# Designing a minibinder against shikimate kinase

The target is shikimate kinase from Entotheonella.

Target sequence: MNVILTGMRGTGKSSIGSALAARLAFRFVDTDEVIETLAGQRIADIVAEQGWAHFRELERQAVIQCAAADRQVIAVGGGTLMDEGNTAYLKAQGVVVLLVCELSILQRRISGEGNRPSLTGQGSAVAELAHVWETRRERYYAVADITVDVSEETEDFMQDTVRKATQVEGLLQQYGKDIISK

Starting binder: PTQAKLELLAKIAVQLYDEKKAEVPDYPYLKEIEDAADKFVANKTLENAEEFADLVSGYDEVDVFESVLR

Predicted starting complex, target first:
Amino acid sequence: MNVILTGMRGTGKSSIGSALAARLAFRFVDTDEVIETLAGQRIADIVAEQGWAHFRELERQAVIQCAAADRQVIAVGGGTLMDEGNTAYLKAQGVVVLLVCELSILQRRISGEGNRPSLTGQGSAVAELAHVWETRRERYYAVADITVDVSEETEDFMQDTVRKATQVEGLLQQYGKDIISK
Amino acid sequence: PTQAKLELLAKIAVQLYDEKKAEVPDYPYLKEIEDAADKFVANKTLENAEEFADLVSGYDEVDVFESVLR
């Protein structure tokens, strides 16, 4: 059994996923790292030199490799499960957990809270984030077995991450109490 | 960032614009993204790179861009 973490950029797939893997005594896997290992290149170089379509081919190979093992928490890219084939491979031995966050909070996380100057296109940047969500929302909910709201924040990012990972663990136990143990 | 990194980022910016256009050809702010990419390609500065990145910030793929940028 694997746990697949998906969601929009900024929802904490890697940080929450790493903490959850530690709690479950599972291996943490980031599909971006698998892609780079398969290609022998950084993703930036893959995209710049060979284009987005080639990145998606490597992404499929990474998904197939990840799906062949168990006892993993797998963080996937925000677009990975938009592909039906990738979804089928990962769900065959996995539970999909969708991380959701209020768009206003995602905007702040992505912008780095005053670390970037305000741009003339500030309205268009907000519209872009909302448009990505609207484009993907239906598919995200269709593939998710569990949905977790990760909007809540305190001053202590590490404690927030641990709390959220503990919450996901509890929901997984409830979800698969009759399924996981076999 | 070095000039070599900025040149790499300009190639990635063109790819991100092309992907956005292919995915959502009627996105109302597509022209602003195109103009920002063209501006960055024409004048490869940190400021122009950051301006472009902000306009496509909803894509995970911008993490690739920002990791090169720093």

Every structure and binding outcome here comes from computation, and none has been measured.

## 1. D60G

What happens with D60G, in the binder's fourth helix? Predicted affinity is lower. D60 forms a salt bridge with the target's K13 and hydrogen bonds to the backbone of its R9 and G78. Glycine has no side chain for this, and the mutant cannot be placed reliably.

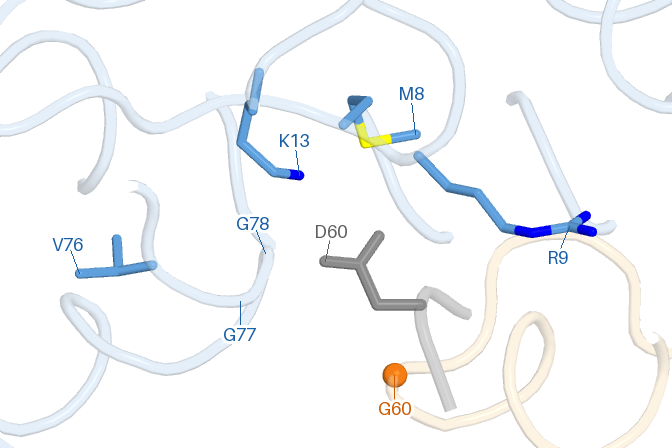
D60G overlaid on the earlier pose near target R9, K13 and G78, with the old side chain gray, the new residue orange and the target blue. Throughout, dashed lines are the polar contacts of just the one model drawn; the discussion ignores those that don't recur across predictions.

## 2. E66R

Does reversing a charge with E66R matter? Predicted affinity is about the same, and the template stays. In helix 4, E66 pairs with the target's R9 and R116. Arginine brings like charge near R9 but pairs with target E113, which may compensate.

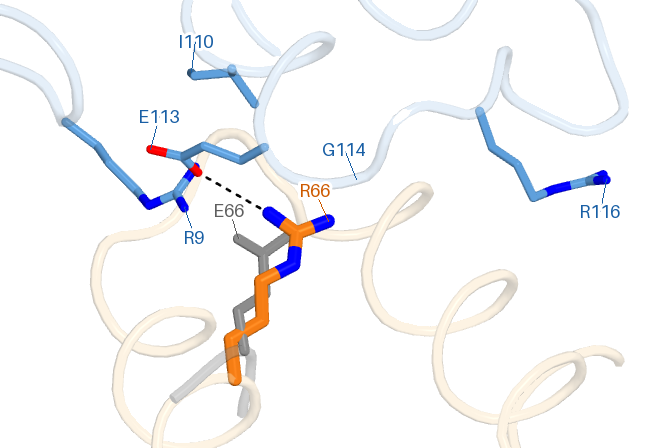
E66R beside target R9, E113 and R116.

## 3. V24L

What does the loop substitution V24L do? It is strongly favored by the calculation and becomes the template. Valine only grazes the target's H131, whereas leucine rests against H131, V132 and T135, probably burying more nonpolar surface. Meanwhile, binder D60 switches its salt bridge from target K13 to R136.

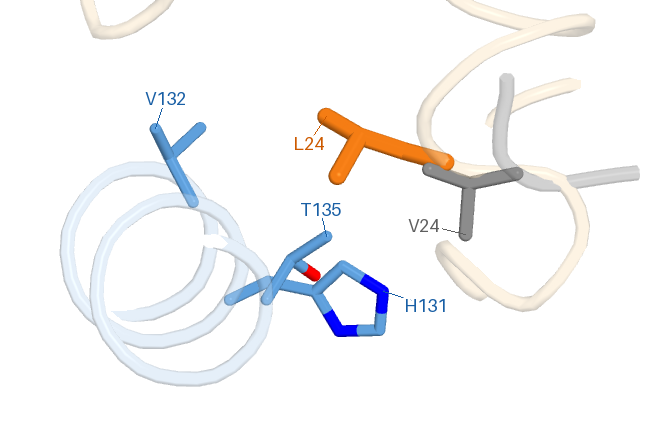
V24L beside target H131, V132 and T135.

## 4. K5E

How does K5E fare in helix 1? Predicted affinity is far lower. K5 has no lasting contact with the target, yet the mutant's binding mode becomes uncertain. The contacts do not explain this.

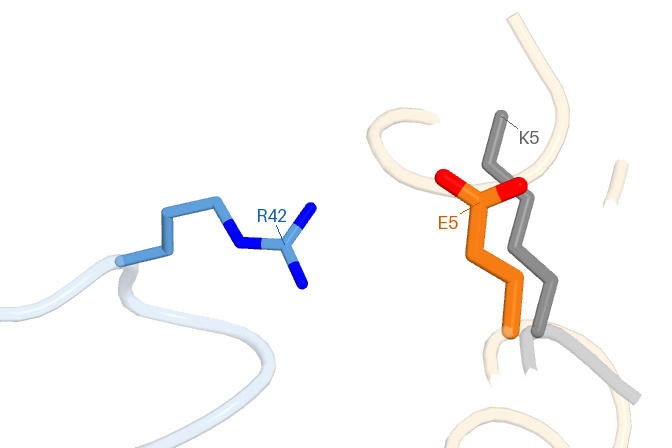
K5E with target R42.

## 5. D60N

Can an amide stand in for an acid, as in D60N? The calculation disfavors it. Asparagine keeps the hydrogen bond to the target's R9 backbone but loses the salt bridge with R136. Since the shapes are similar, the charge itself probably matters.

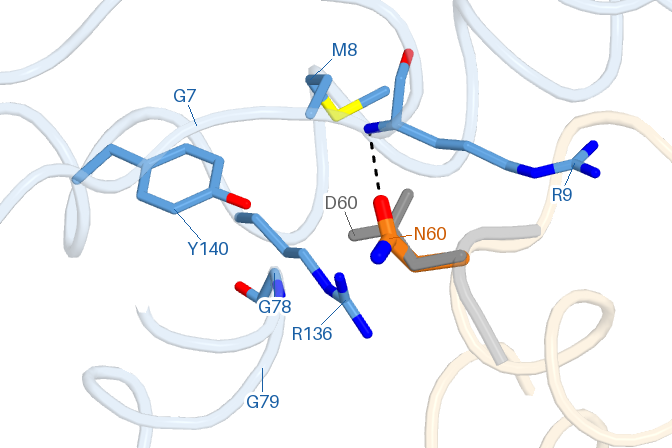
D60N among target R9, G78 and R136.

## 6. Y27N

What follows from Y27N, in the loop after helix 1? Predicted affinity is much lower. Tyrosine lies against the target's E128 and H131, while asparagine touches only H131. Binder L24 also loses target V132, and binder E23 its bridge to R136, suggesting that the ring helps seat this whole stretch.

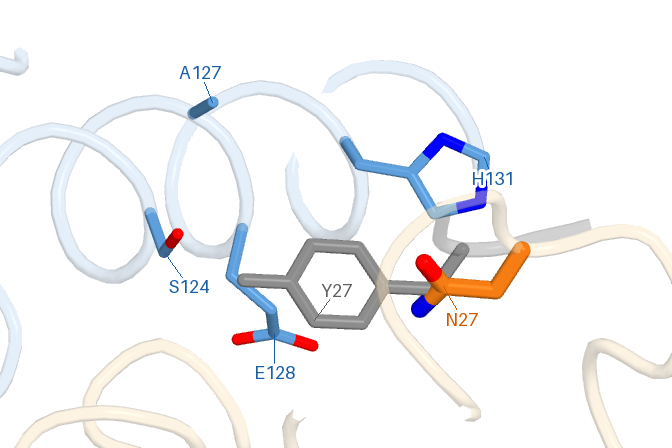
Y27N beside target E128 and H131.

## 7. E23D and D60F

What if E23D and D60F come together? The pair is heavily disfavored by the calculation. Both original acids bridge to the target's R136. One is now shortened and the other replaced by a ring, and no dependable pose emerges. Either substitution could be responsible.

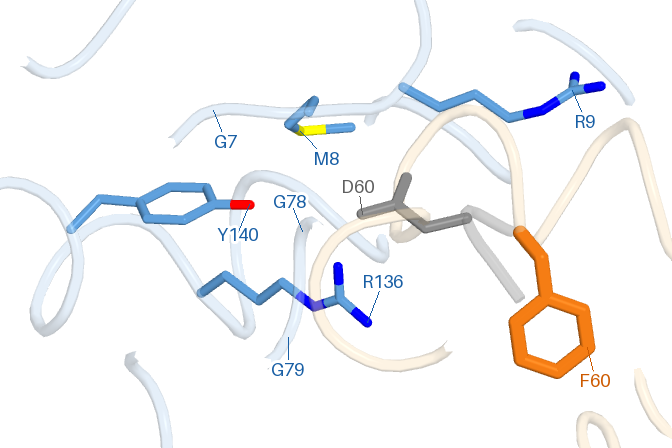
D60F overlaid on the earlier pose near target R9, G78 and R136.

## 8. E23K and L69T

And E23K with L69T? Predicted affinity is far lower, with the pose unresolved. Lysine at the end of helix 1 would put positive charge beside the target's R136, formerly E23's partner. Binder L69 only brushes target R116, so repulsion is a plausible cause, though threonine's effect is not isolated.

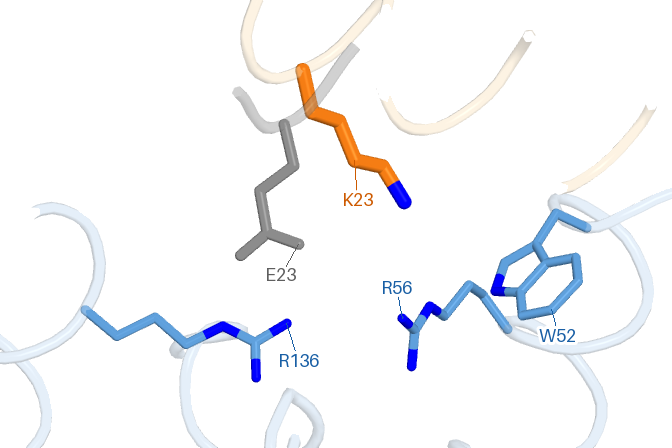
E23K overlaid on the earlier pose near target W52, R56 and R136.

## 9. V56L

What comes of V56L, in helix 3? Predicted affinity is higher, and this mutant becomes the template. Both side chains make only glancing contact with the target's E128, while binder L8 newly meets target A48. The benefit may be indirect, through how the binder's helices settle.

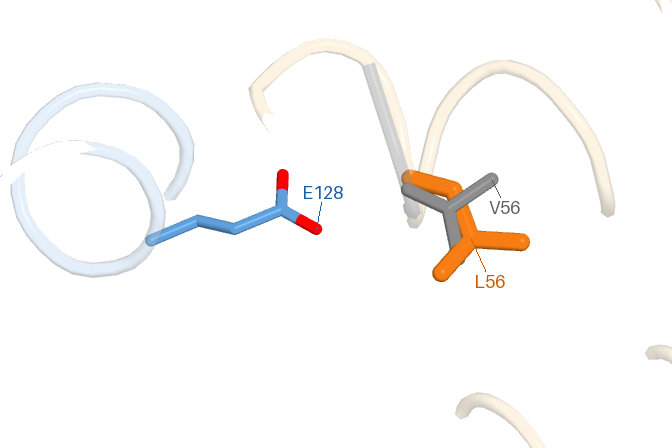
V56L near target E128.

## 10. Q15D

How is Q15D received in helix 1? The calculation strongly disfavors it. Glutamine leans on the target's V47 and makes a backbone hydrogen bond with W52. The shorter, charged aspartate hardly reaches either, and binder K11 loses its bridge to target E49. Length and neutrality both seem useful here.

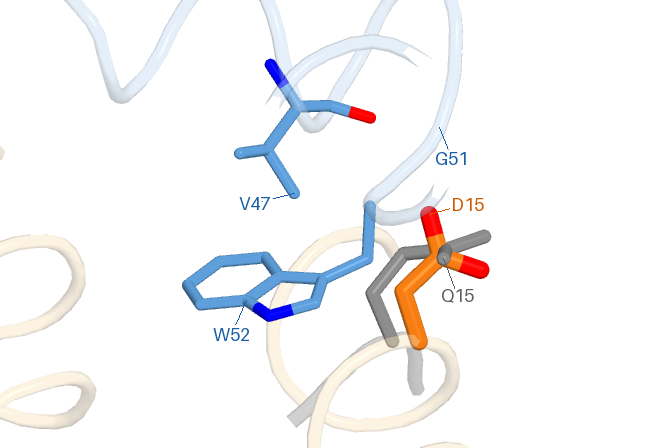
Q15D beside target V47, G51 and W52.

## 11. E23Q and Y59K

Where do E23Q and Y59K lead? To far lower predicted affinity. Glutamine gives up the charge that pairs with the target's R136, while lysine adds a positive charge to a binder loop near target R9 and R136. Either could explain why the model finds no trustworthy placement.

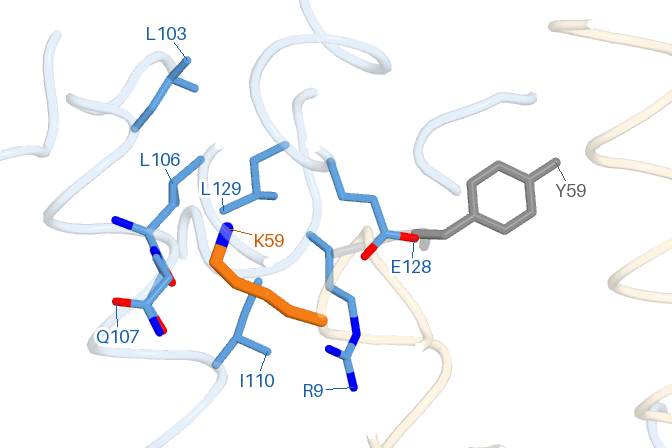
Y59K overlaid on the earlier pose near target R9, E128 and L129.

## 12. K11E and E19Q

What about K11E with E19Q, both in helix 1? Predicted affinity is lower. The new side chains still touch the target's A48 and W52, respectively, but their salt bridges to its E49 and R56 disappear. Lost charge pairing is the likely cost, though it cannot be divided between them.

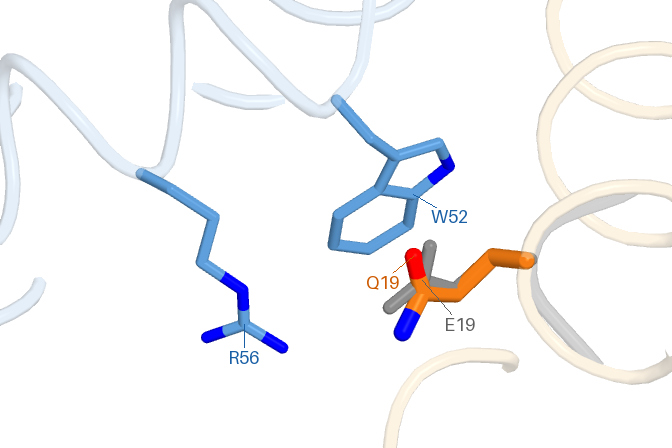
E19Q beside target W52 and R56.

## 13. E61M

Does E61M suit helix 4? This mutant is disfavored by the calculation. Methionine preserves contact with the target's W52 but cannot replace glutamate's salt bridges to R56 and R136. Nonpolar contact alone appears insufficient between these arginines.

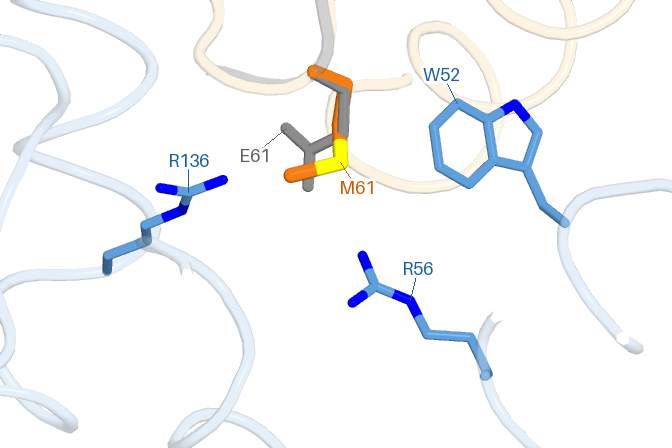
E61M among target W52, R56 and R136.

## 14. I12V

What does trimming helix 1 with I12V do? Predicted affinity is higher, giving a new template. Valine keeps isoleucine's contacts with the target's A44 and A48, and binder L8 now reaches target A44 and D45. The smaller side chain may let the helices fit more closely, even though binder K11 loses its bridge to target E49.

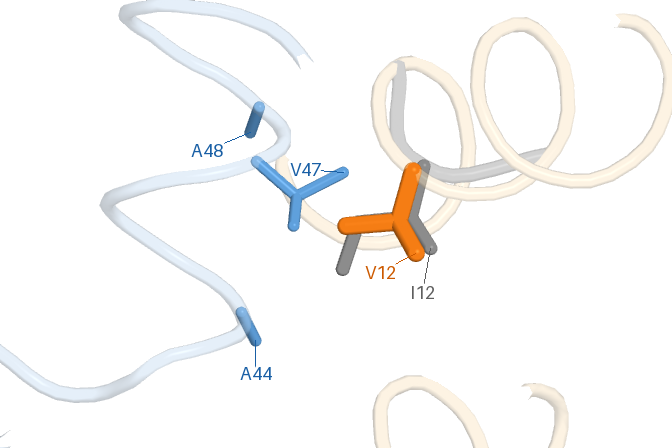
I12V facing target A44, V47 and A48.

## 15. K20F and E32A

How do K20F in helix 1 and E32A in helix 2 fare together? The calculation favors them, and both join the template. Phenylalanine gives up lysine's salt bridge to the target's E128 and only skims E128 and V132. Alanine brushes target L119, where glutamate had no consistent partner.

Elsewhere, binder Y59 gains contact with target R136, and binder E61 a hydrogen bond to the target's G79 backbone, while some other contacts fade. The gain may reflect this rearrangement, and neither substitution can claim it alone.

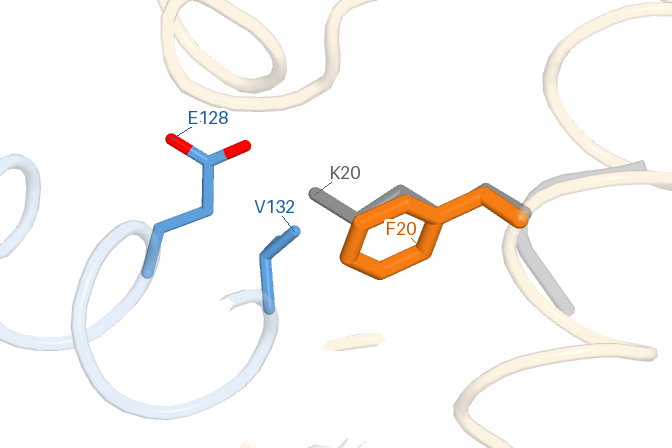
K20F near target E128 and V132.

## 16. S57Y

What does a ring do at a loop position, as in S57Y? Predicted affinity is essentially unchanged, so serine stays. Tyrosine retains the backbone hydrogen bond to the target's R9 and reaches Q107, I110 and A125, but loses serine's hydrogen bond to R116. The gains and losses may cancel.

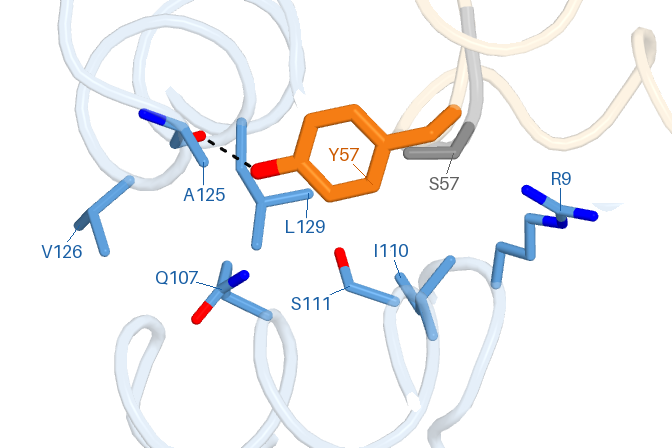
S57Y among target R9, Q107, I110 and A125.

## 17. D60Y

And a ring in helix 4, with D60Y? Predicted affinity is lower. In this template, D60 again bridges to the target's K13 and hydrogen-bonds to its G78 backbone. Tyrosine touches target R9, K13, G77 and G78 but makes neither polar interaction. As with the other replacements here, losing the carboxylate seems costly.

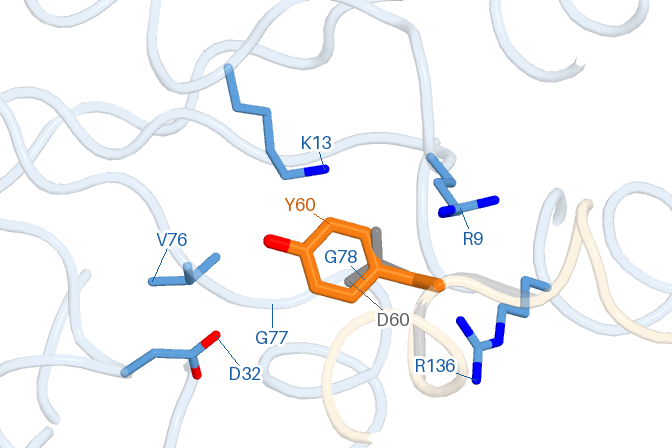
D60Y among target R9, K13, G77 and G78.

## 18. L16W and F20R

What do L16W and F20R do to helix 1? Together they are strongly disfavored by the calculation, and the pose becomes uncertain. L16 sits against the target's W52, where tryptophan may be too bulky, while arginine brings charge near target E128 and V132. Their effects cannot be separated.

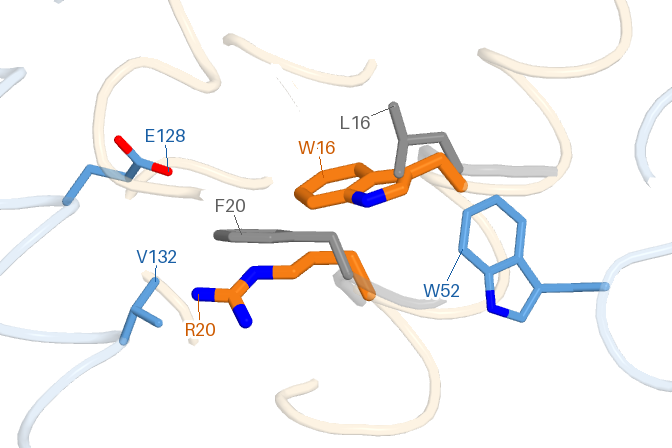
L16W and F20R overlaid on the earlier pose near target W52, E128 and V132.

## What this target wants from a binder

The best design carries I12V, K20F, V24L, E32A and V56L. Its predicted affinity is far higher than the starting binder's, and its interface is modelled with confidence.

Final binder: PTQAKLELLAKVAVQLYDEFKAELPDYPYLKAIEDAADKFVANKTLENAEEFADLLSGYDEVDVFESVLR

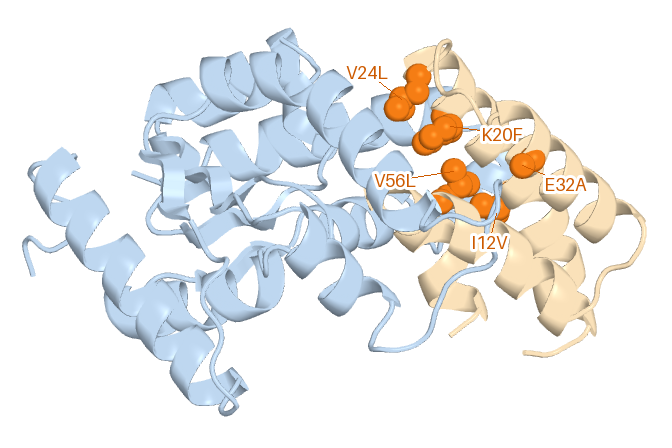
The final complex, with the target pale blue, the binder pale orange and side chains that differ from the start as orange spheres.

The predictions favor acids facing the target's basic residues: binder D60 by K13 and the G78 backbone, and binder E61 between R56 and R136. Binder E23 also pairs with R136 and looks worth keeping, although it was only changed alongside other positions.

Around these charges, they favor well-fitted side chains. Binder L24 and Y27 cover the target's helix around H131. Along helix 1, a compact V12 meets target A44 and A48, Q15 reaches V47, and L16 rests on W52. L56 and the F20/A32 pair are favored too, perhaps indirectly, while binder positions 57 and 66 each tolerate a very different side chain.

The calculations argue against removing the binder's charge at 60 or 61, putting short polar residues at 15 or 27, and placing an acid at 5. They also disfavor K11E with E19Q, and L16W with F20R. Extra contacts alone do not ensure higher predicted affinity, especially when they displace a polar interaction.